Designing a nanobody against an MqsR family toxin

The target is an MqsR family toxin from a type II toxin-antitoxin system of Coriobacteriales, possibly just one domain of the protein. The site is a mostly helical surface with adjoining loops and part of a strand.

Target sequence: MAGTRNRPTYDLDEVRDLVMADHSRMRSRADRFVRAHYGMMAREVVRSVFAAMRREHFVKSVELEKRPGTWADVYVRMVYDDVEWYVKFFIDGDEPTVEIWSLNWDGTVH

Starting nanobody: QVQLQESGGGLVQAGGSLRLSCAASGNTSNIDIMGWYRQAPGKEREFVAGIDNDGNTEYADSVKGRFTISRDNAKNTVYLQMNSLKPEDTAVYYCAVLSRSPYNPYMTIFYWGQGTQVTVSS

Predicted starting complex, target first:
């Protein structure tokens, strides 16, 4: 059973700084979603969603089933482009990189 | 604020052509990328084509070789030439502009047109 925490595992200011410095990677599912809907504009959409993220958007930190020992932070309800967003990510590596595990519209999660 | 006005939609037979236009007005100095999106009934909106300030273009796979995007920077206008139209291209076509926020250097602002209907009959 994967664990859950009620506190962020990662510092949000560090996360945003890494994303804005292009020290991020998107899992293929997240990348396909944003490219299908935004195409050429996708990179700037991703950056803008992270820029809209605030502490009150945090929901939980979860241990990834597919990566035991890796904790991902979940943020919801960021509004950008008149929709609410869902984001799940972790920081990985010695040159830290934000691994964007999920990024999609949050039309049904509250 | 940026306002977008689309034109050029309509009804056309399969194999035909249409040219869409979208003029941007208002505070246009921070426009970065202009593009076209479409939404068919019962489907989510999808990317069709985009063009940046340097003239670099990107197309959805479903329209490559048939559609051409172009831009007149002096008029802040983007065009979509649609050739070899198929019934599957039937949708509301939206112009969109991505502009840099003057309030937050890390954010961009998406502006959308009202949409123009394209209907391709068999």
């Amino acid at each position: 059973m994967a664990g859950t925490r009620n506190r962020p595992t990662y510092d949000l200011d560090e996360v945003r700084d890494l994303v804005m410095a292009d020290h991020s990677r998107m899992r293929s599912r997240a990348d396909r979603f944003v490219r299908a809907h935004y195409g050429m504009m996708a990179r700037e959409v991703v950056r803008s969603v992270f820029a809209a993220m605030r502490r009150e958007h945090f929901v939980k930190s979860v241990e990834l089933e597919k990566r035991p020992g890796t904790w991902a932070d979940v943020y919801v309800r960021m509004v950008y482009d008149d929709v609410e967003w869902y984001v799940k990510f972790f920081i990985d590596g010695d040159e830290p990189t934000v691994e964007i595990w999920s990024l999609n519209w949050d039309g049904t999660v509250h | 604020q940026v306002q977008l006005q689309e034109s050029g939609g309509g009804l056309v037979q399969a194999g035909g052509s249409l040219r869409l236009s979208c003029a941007a007005s208002g505070n246009t100095s921070n426009i970065d990328i202009m593009g076209w999106y479409r939404q068919a009934p019962g489907k989510e909106r999808e990317f069709v084509a985009g063009i940046d300030n340097d003239g670099n273009t990107e197309y959805a796979d479903s329209v490559k070789g048939r559609f051409t995007i172009s831009r007149d920077n002096a008029k802040n206008t983007v065009y979509l030439q649609m050739n070899s139209l198929k019934p599957e291209d039937t949708a509301v076509y939206y112009c969109a502009v991505l502009s840099r926020s003057p309030y937050n250097p890390y954010m961009t602002i998406f502006y959308w047109g009202q949409g123009t209907q394209v209907t391709v009959s068999s």

The site includes target Met20, the stretch from Arg35 to Ala52, and Tyr80 and Asp81. Numbering is sequential along each chain, not by an antibody scheme. All structures and binding effects here are model predictions, and experiments could show otherwise. Each step makes substitutions in the incumbent, the best nanobody so far, which is initially the starting design.

1. Q: Binder Gly50 and Thr57, in CDR2, each graze target Met40. What follows from Gly50→Leu with Thr57→Ser?
A: The variant is expected to be a much weaker binder, and the incumbent stays. No reliable complex emerges. Glycine has no side chain, so leucine may demand room that the target needs, although the two substitutions cannot be separated.

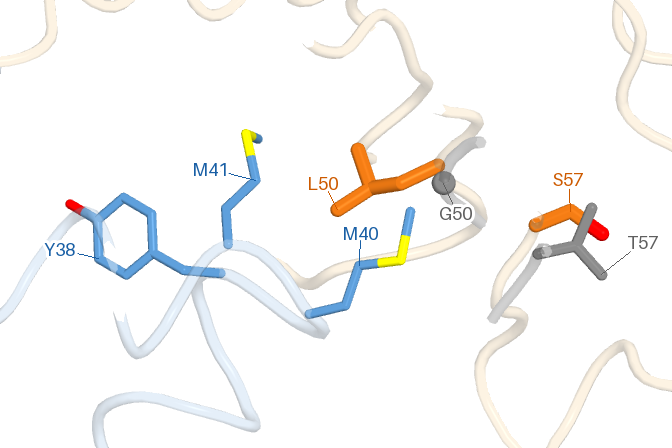
Gly50→Leu and Thr57→Ser near target Tyr38, Met40 and Met41, with old side chains gray, new ones orange and target residues blue. These views use one predicted model apiece and draw its polar contacts as dashes; the description keeps to bonds found in a majority of the models.

2. Q: Binder Gly35 in CDR1 brushes target Met41, and Ile109 in CDR3 brushes target Tyr80. How do Gly35→Leu and Ile109→Tyr fare?
A: A much weaker binder is expected, so neither is kept. The model cannot place the nanobody with confidence. Both substitutions add bulk, and filling the space above Gly35 may crowd target Met41.

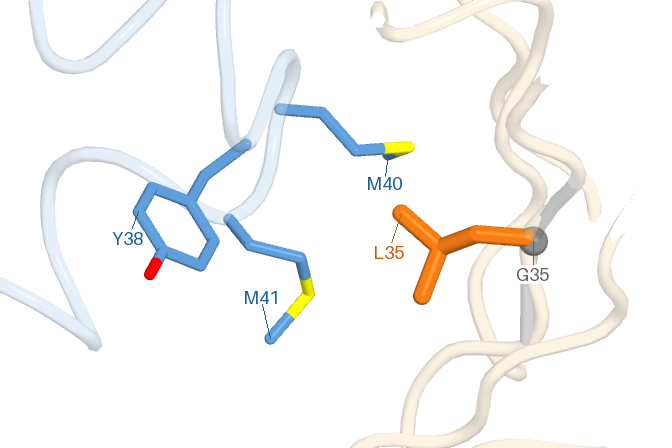
Gly35→Leu beside target Tyr38, Met40 and Met41.

3. Q: In CDR3, Ser101 has no lasting contact with the target, and Asn104 only skims target Ala51. What do Ser101→Asp and Asn104→Asp do?
A: Expected binding is about the same, and the incumbent remains. Neither aspartate holds a contact with the target. These positions probably face enough solvent to accommodate negative charge.

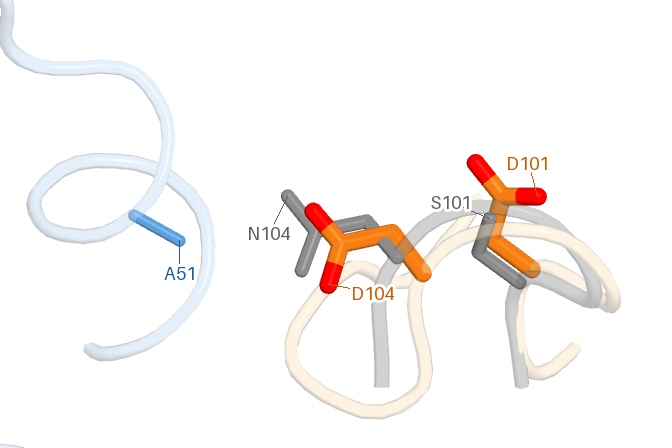
Asn104→Asp and Ser101→Asp, with target Ala51.

4. Q: Binder Glu58 in CDR2 forms a salt bridge with target Arg35 and rests on Met40, while binder Asn104 skims target Ala51. What comes of Glu58→Tyr and Asn104→Trp?
A: This design is expected to be a far weaker binder and is dropped. Its placement is uncertain. Tyrosine cannot form the salt bridge, but poor accommodation of either large ring could equally explain the result.

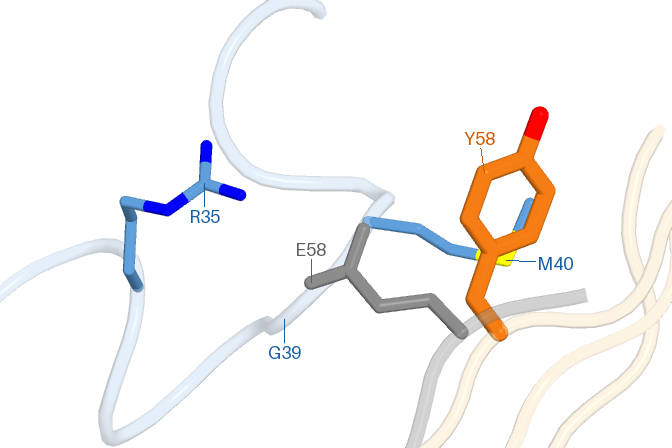
Glu58→Tyr near target Arg35, Gly39 and Met40.

5. Q: Binder Gly50 and Asn56 graze target Met40. In CDR3, Tyr106 lies against target Met20, and Phe110 sits among target Tyr38, Met41, Val45, Tyr80 and Asp81. What about Gly50→Arg, Asn56→Phe, Tyr106→Asn and Phe110→Tyr?
A: Together they are expected to make a much weaker binder, and none is retained. There is no dependable structure to inspect. Crowding at position 50, a lost ring at 106 and a hydroxyl in the largely nonpolar pocket around 110 are all plausible costs.

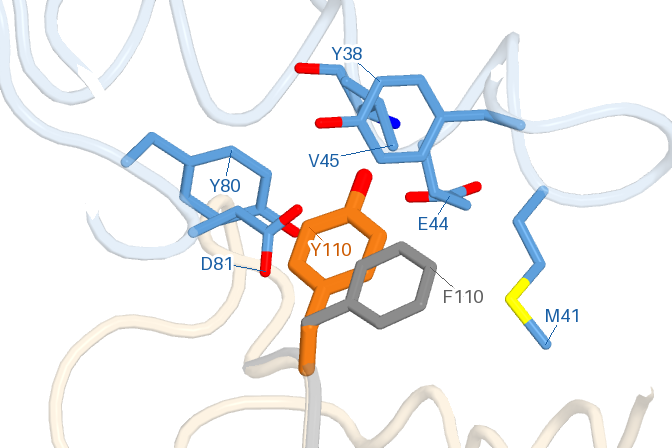
Phe110→Tyr, laid onto the incumbent's pose, among target Tyr38, Met41, Glu44, Val45, Tyr80 and Asp81.

6. Q: Binder Ile33 in CDR1 leans on target Met40 and Met41, and binder Asn56 just reaches Met40. How does the nanobody respond to Ile33→Ala and Asn56→Ile?
A: It is expected to bind about as well as the incumbent, which stays. Ala33 keeps the contact with target Met41 but gives up Met40, which Ile56 only grazes. A large side chain at position 33 seems dispensable in this combination.

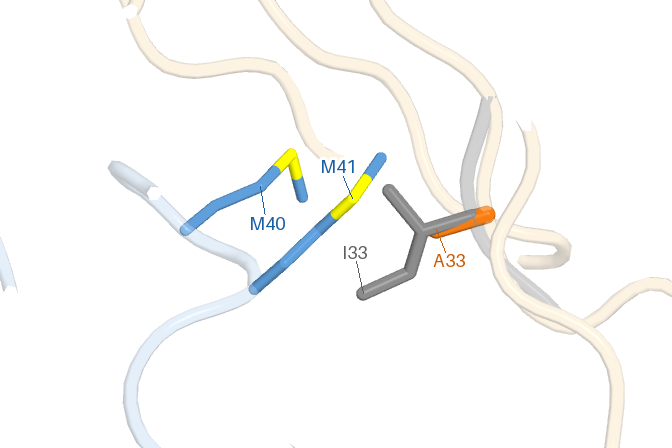
Ile33→Ala beside target Met40 and Met41.

7. Q: Binder Gly50 sits at the edge of target Met40, and binder Tyr106 covers target Met20. What is the effect of Gly50→Val with Tyr106→Glu?
A: The expectation is a far weaker binder, so the pair is discarded. No convincing binding arrangement appears. Even valine may be too large for position 50, and charged glutamate is probably a poor partner for methionine.

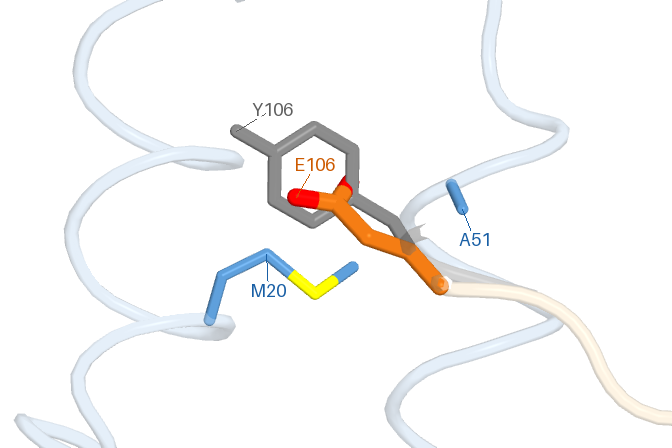
Tyr106→Glu near target Met20 and Ala51.

8. Q: Binder Ile33, Asp52 and Glu58 all touch target Met40, with Ile33 also reaching Met41 and Glu58 pairing with Arg35. Thr108 in CDR3 rests on target Glu44 and hydrogen-bonds to Ser48 and Tyr80 through both backbone and side chain. What follows Ile33→Tyr, Asp52→Lys, Glu58→Val and Thr108→Asn?
A: The result is expected to be a weaker binder, and the incumbent holds. Tyr33 and Lys52 touch both target methionines, but Val58 loses the salt bridge and Asn108 keeps only its backbone hydrogen bonds. Binder Arg100 also loses its salt bridge to target Glu44. These polar losses may outweigh the added packing.

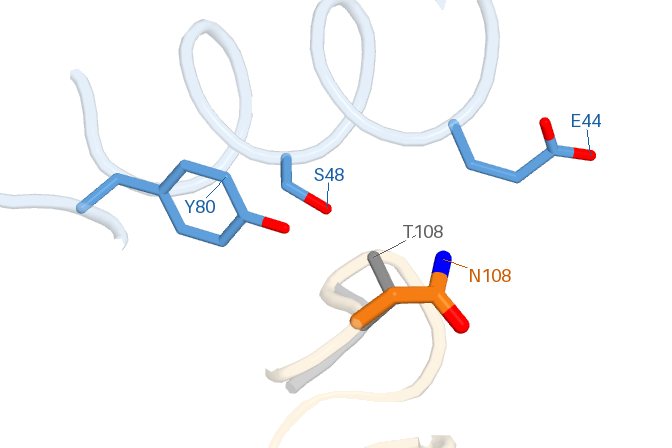
Thr108→Asn with target Glu44, Ser48 and Tyr80.

9. Q: Binder Leu98 in CDR3 nestles against target Met41 and Glu44, while binder Asn104 skims target Ala51. How do Leu98→Phe and Asn104→Arg fare?
A: A weaker binder is expected, and both are set aside. Phe98 touches only target Met41, Arg104 finds no lasting partner, and the salt bridge from binder Arg100 to target Glu44 disappears. The rigid ring may displace its neighbors in CDR3.

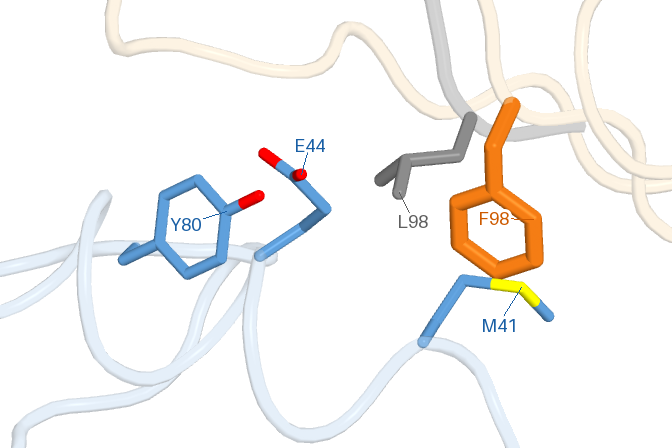
Leu98→Phe near target Met41, Glu44 and Tyr80.

10. Q: Binder Leu98 contacts target Met41 and Glu44, and binder Thr108 contacts target Glu44 while hydrogen-bonding to Ser48 and Tyr80. What do Leu98→Ile and Thr108→Ile do?
A: The variant is expected to be a stronger binder and becomes the incumbent, carrying both forward. Ile98 retains target Met41 but not Glu44. Ile108 gives up the side-chain hydrogen bonds, keeps those of the backbone and adds contact with target Met41, while binder Met107 reaches target Ala52. Better nonpolar packing may compensate for the missing hydroxyl, though neither substitution is tested alone.

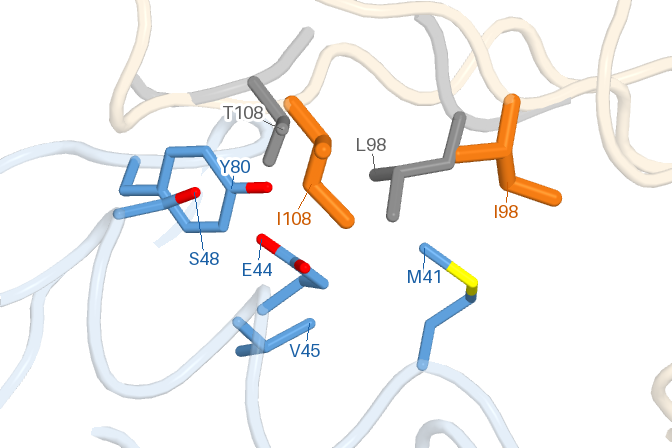
Thr108→Ile and Leu98→Ile among target Met41, Glu44, Val45, Ser48 and Tyr80.

11. Q: Binder Gly50 grazes target Met40, and Met107 in CDR3 lies along target Ser48, Ala51 and Ala52. What comes of Gly50→Met and Met107→Gln?
A: Expected binding is much weaker, so the incumbent from step 10 stays. The complex is no longer predicted reliably. Position 50 again gains bulk, and a polar amide may suit the alanine-lined helix face less well than methionine does.

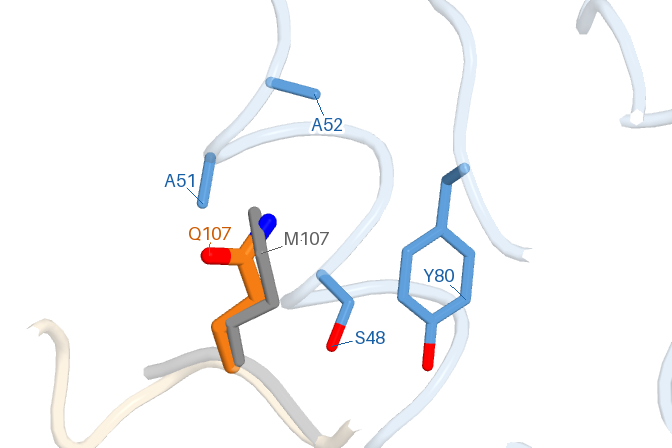
Met107→Gln near target Ser48, Ala51, Ala52 and Tyr80.

12. Q: Binder Asn56 grazes target Met40, and Ile98 touches target Met41. Binder Arg100 forms a salt bridge with target Glu44, and Ile108 rests on target Met41 and Glu44, its backbone bonded to Ser48 and Tyr80. What about Asn56→Gly, Ile98→Val, Arg100→Gln and Ile108→Arg?
A: This combination is expected to be a far weaker binder and is not kept. Gly56 and Val98 preserve their predecessors' contacts, but Gln100 lets go of the target. Arg108 takes over the salt bridge to target Glu44 and loses Met41. Supplying the charge from another position apparently does not make up for the losses.

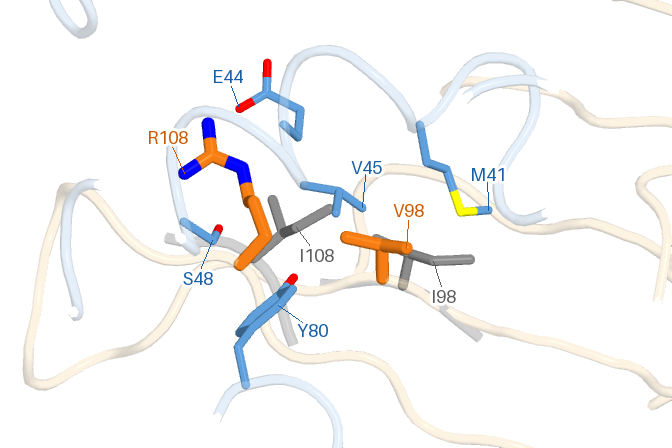
Ile108→Arg and Ile98→Val among target Met41, Glu44, Val45, Ser48 and Tyr80.

13. Q: Binder Asp32 in CDR1 has no stable target contact. Ile98 and Ile108 both touch target Met41, Ile108 also meets target Glu44, Ser48 and Tyr80, and Phe110 now contacts target Tyr38, Val45 and Asp81. What follows Asp32→Ile, Ile98→Leu, Ile108→Thr and Phe110→Leu?
A: A stronger binder is expected, and it becomes the incumbent with all these substitutions, which reverse those of step 10. Leu98 and Thr108 recover their original contacts. Ile32 settles against target Glu44, and Leu110 fits against target Tyr38, Met41 and Asp81. Removing a negative charge near target Glu44 may help, as may a more flexible side chain at 110, but their shares are unknown.

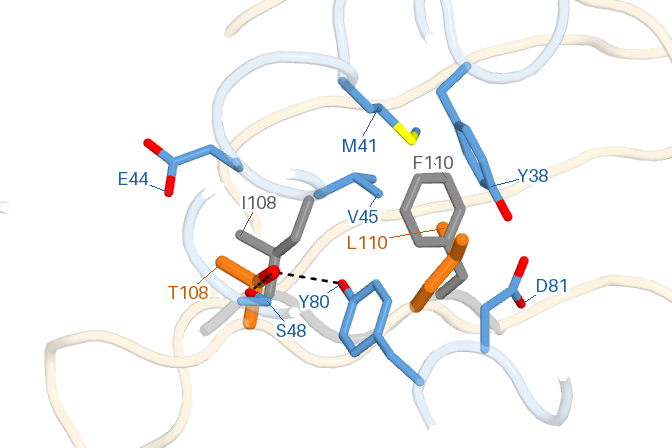
Ile108→Thr and Phe110→Leu among target Tyr38, Met41, Glu44, Val45, Ser48, Tyr80 and Asp81.

14. Q: Binder Gly35 brushes target Met41, and Ile51 in CDR2 brushes target Met40. How do Gly35→Gln and Ile51→Thr fare?
A: They are expected to give a much weaker binder, leaving the step 13 incumbent in place. Thr51 stays marginal, while Gln35 hydrogen-bonds to the backbone of target Tyr38, Met40 and Met41. However, binder framework residues Tyr37 and Phe47 lose their packing against target Met41 and Tyr38, respectively. The new bonds may come at the price of a close framework fit.

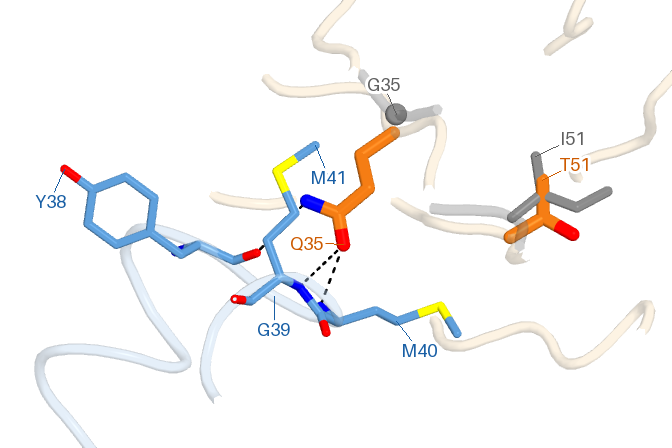
Gly35→Gln and Ile51→Thr near target Tyr38, Gly39, Met40 and Met41.

15. Q: Binder Ile33 rests on target Met40 and Met41, and Asp52 on Met40. Binder Gly50 and Ala96 only graze target Met40 and Met41, respectively. What do Ile33→Leu, Gly50→Leu, Asp52→Gly and Ala96→Asn do?
A: The design is expected to be a far weaker binder and is dropped. Leu33 keeps the old contacts, Gly52 and Asn96 hardly reach the target, and Leu50 presses against target Gly39, Met40 and Met41. Binder Phe47 loses its backbone hydrogen bond to target Ala36 and its contact with Tyr38, and binder Ile32 leaves target Glu44. Leu50 may be wedging the target away from the framework.

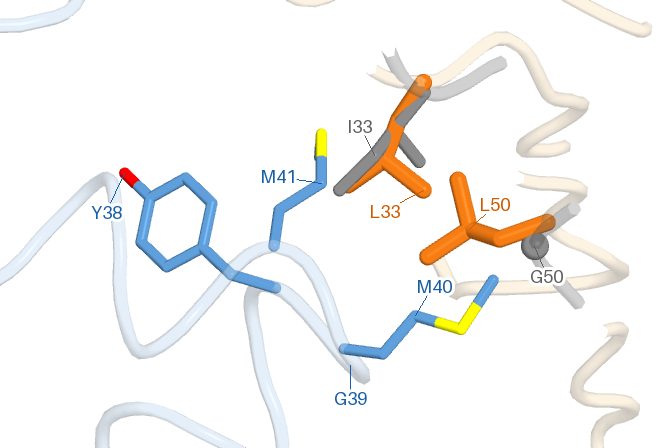
Ile33→Leu and Gly50→Leu beside target Tyr38, Gly39, Met40 and Met41.

16. Q: Binder Ile32 and Leu98 both lie against target Glu44, and Leu98 also meets target Met41. What is the effect of Ile32→Val with Leu98→Lys?
A: Much weaker binding is expected, so the incumbent stays. The model settles on no trustworthy complex. Lysine might seem a match for target Glu44, but burying its charge beside target Met41 is probably costly. The shorter Val32 could also contribute.

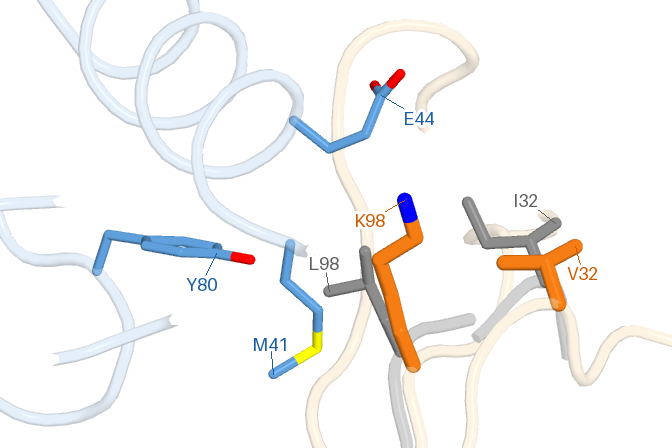
Leu98→Lys and Ile32→Val near target Met41, Glu44 and Tyr80.

17. Q: Binder Ile32 touches target Glu44, Ile51 grazes target Met40, Leu98 contacts target Met41 and Glu44, and Tyr106 covers target Met20. What comes of Ile32→Val, Ile51→Pro, Leu98→Glu and Tyr106→Leu?
A: The variant is expected to be a much weaker binder, and nothing carries forward. Its position on the target is unresolved. Glu98 could repel target Glu44, proline could distort the strand leading into the CDR2 loop, and Leu106 may cover target Met20 less well.

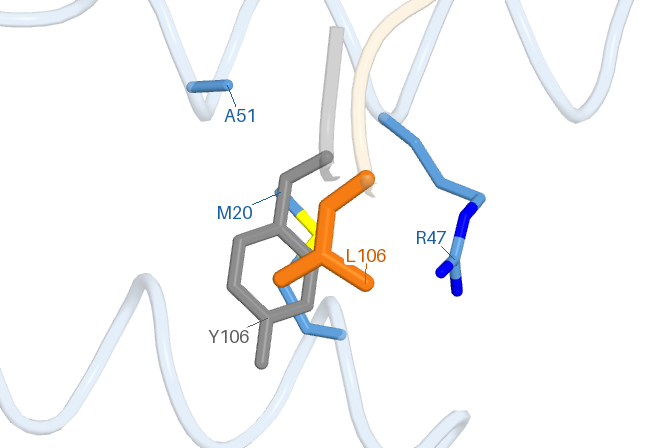
Tyr106→Leu, laid onto the incumbent's pose, near target Met20, Arg47 and Ala51.

18. Q: Binder Asp52 and Glu58 rest on target Met40, Val97 skims target Met41, and Leu110 sits against target Tyr38, Met41 and Asp81. What about Asp52→Glu, Glu58→Leu, Val97→Leu and Leu110→Gln?
A: A far weaker binder is the expected result, and the incumbent remains. Without a credible complex, contacts cannot identify the cause. One possibility is that glutamine's amide is poorly satisfied in the largely nonpolar pocket around position 110.

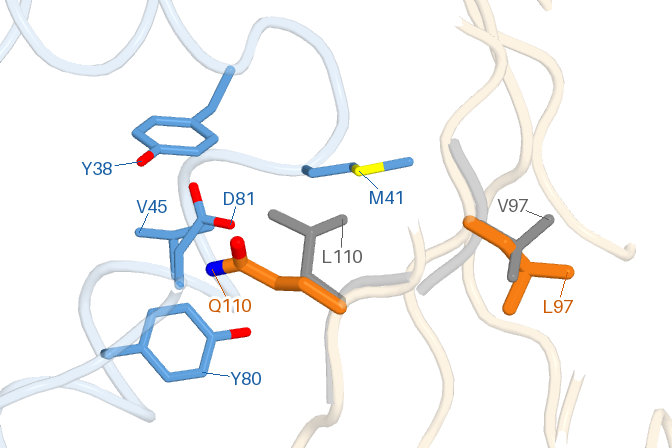
Leu110→Gln and Val97→Leu, laid onto the incumbent's pose, near target Tyr38, Met41, Val45, Tyr80 and Asp81.

19. Q: Binder Gly35, Ile51 and Ile109 graze target Met41, Met40 and Tyr80, respectively, and binder Glu58 rests on target Met40. What follows Gly35→Arg, Ile51→Arg, Glu58→Gln and Ile109→Phe?
A: This nanobody is expected to be a much weaker binder and is not retained. Arg35 of the binder meets target Met41 and Gln58 keeps Met40, but binder Arg51 and Phe109 hold no target contact. Binder Phe47 again loses its hold on target Ala36 and Tyr38, and Thr108 no longer rests on target Glu44. As in step 14, a side chain at position 35 may obstruct the framework's approach.

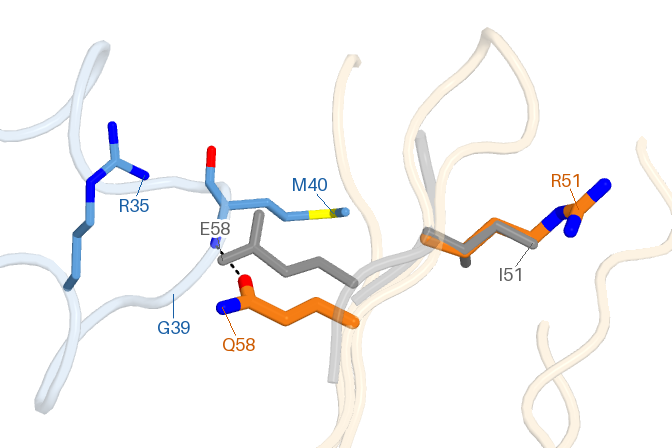
Glu58→Gln and Ile51→Arg near target Arg35, Gly39 and Met40.

The best design overall comes from step 13. It differs from the start only by Asp32→Ile and Phe110→Leu, has a confidently modelled interface, and is expected to be a much stronger binder than the starting nanobody.

Final nanobody: QVQLQESGGGLVQAGGSLRLSCAASGNTSNIIIMGWYRQAPGKEREFVAGIDNDGNTEYADSVKGRFTISRDNAKNTVYLQMNSLKPEDTAVYYCAVLSRSPYNPYMTILYWGQGTQVTVSS

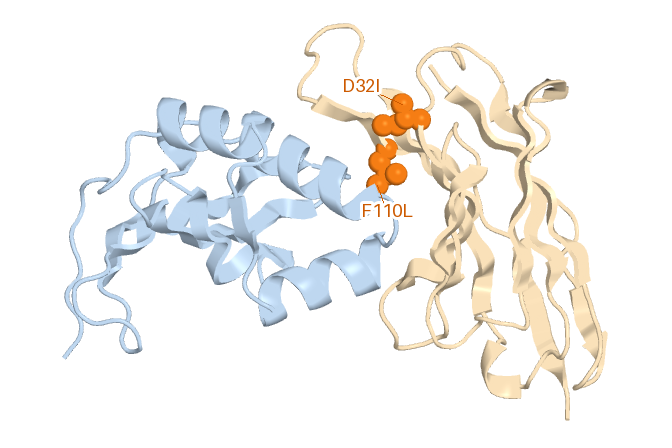
The whole final complex, with the target pale blue, the binder pale orange and side chains that differ from the start as orange spheres.

What does this target want from a binder? The predictions favor a close fit around the target's Ala36 to Met41 segment. Binder Tyr37 and Phe47 supply aromatic packing and hydrogen bonds to its backbone, while binder Ile33, Asp52 and Glu58 flank target Met40. Elsewhere in the framework, binder Glu44 hydrogen-bonds to target His37, and Trp112 to target Asp81. Glycine is favored at binder positions 35 and 50: every variant with a side chain at either is predicted to bind much more weakly, although each carries other substitutions too.

Around target Met41 and Glu44, the predictions favor medium-sized aliphatic side chains at binder positions 32, 98 and 110, with Arg100 providing the salt bridge. Position 108 hydrogen-bonds through its backbone to target Ser48 and Tyr80, and the favored designs have a β-branched threonine or isoleucine there. They also keep Tyr106 against target Met20 and Met107 along the helix at target Ala51. Positions 33, 56, 101 and 104 tolerate some change, and the final design does without the salt bridge to target Arg35.

With the caution that these substitutions all come in groups, the predictions argue against charge or a ring at position 98, polar replacements at 107 and 110, losing Arg100, and extra contacts that cost the framework its fit.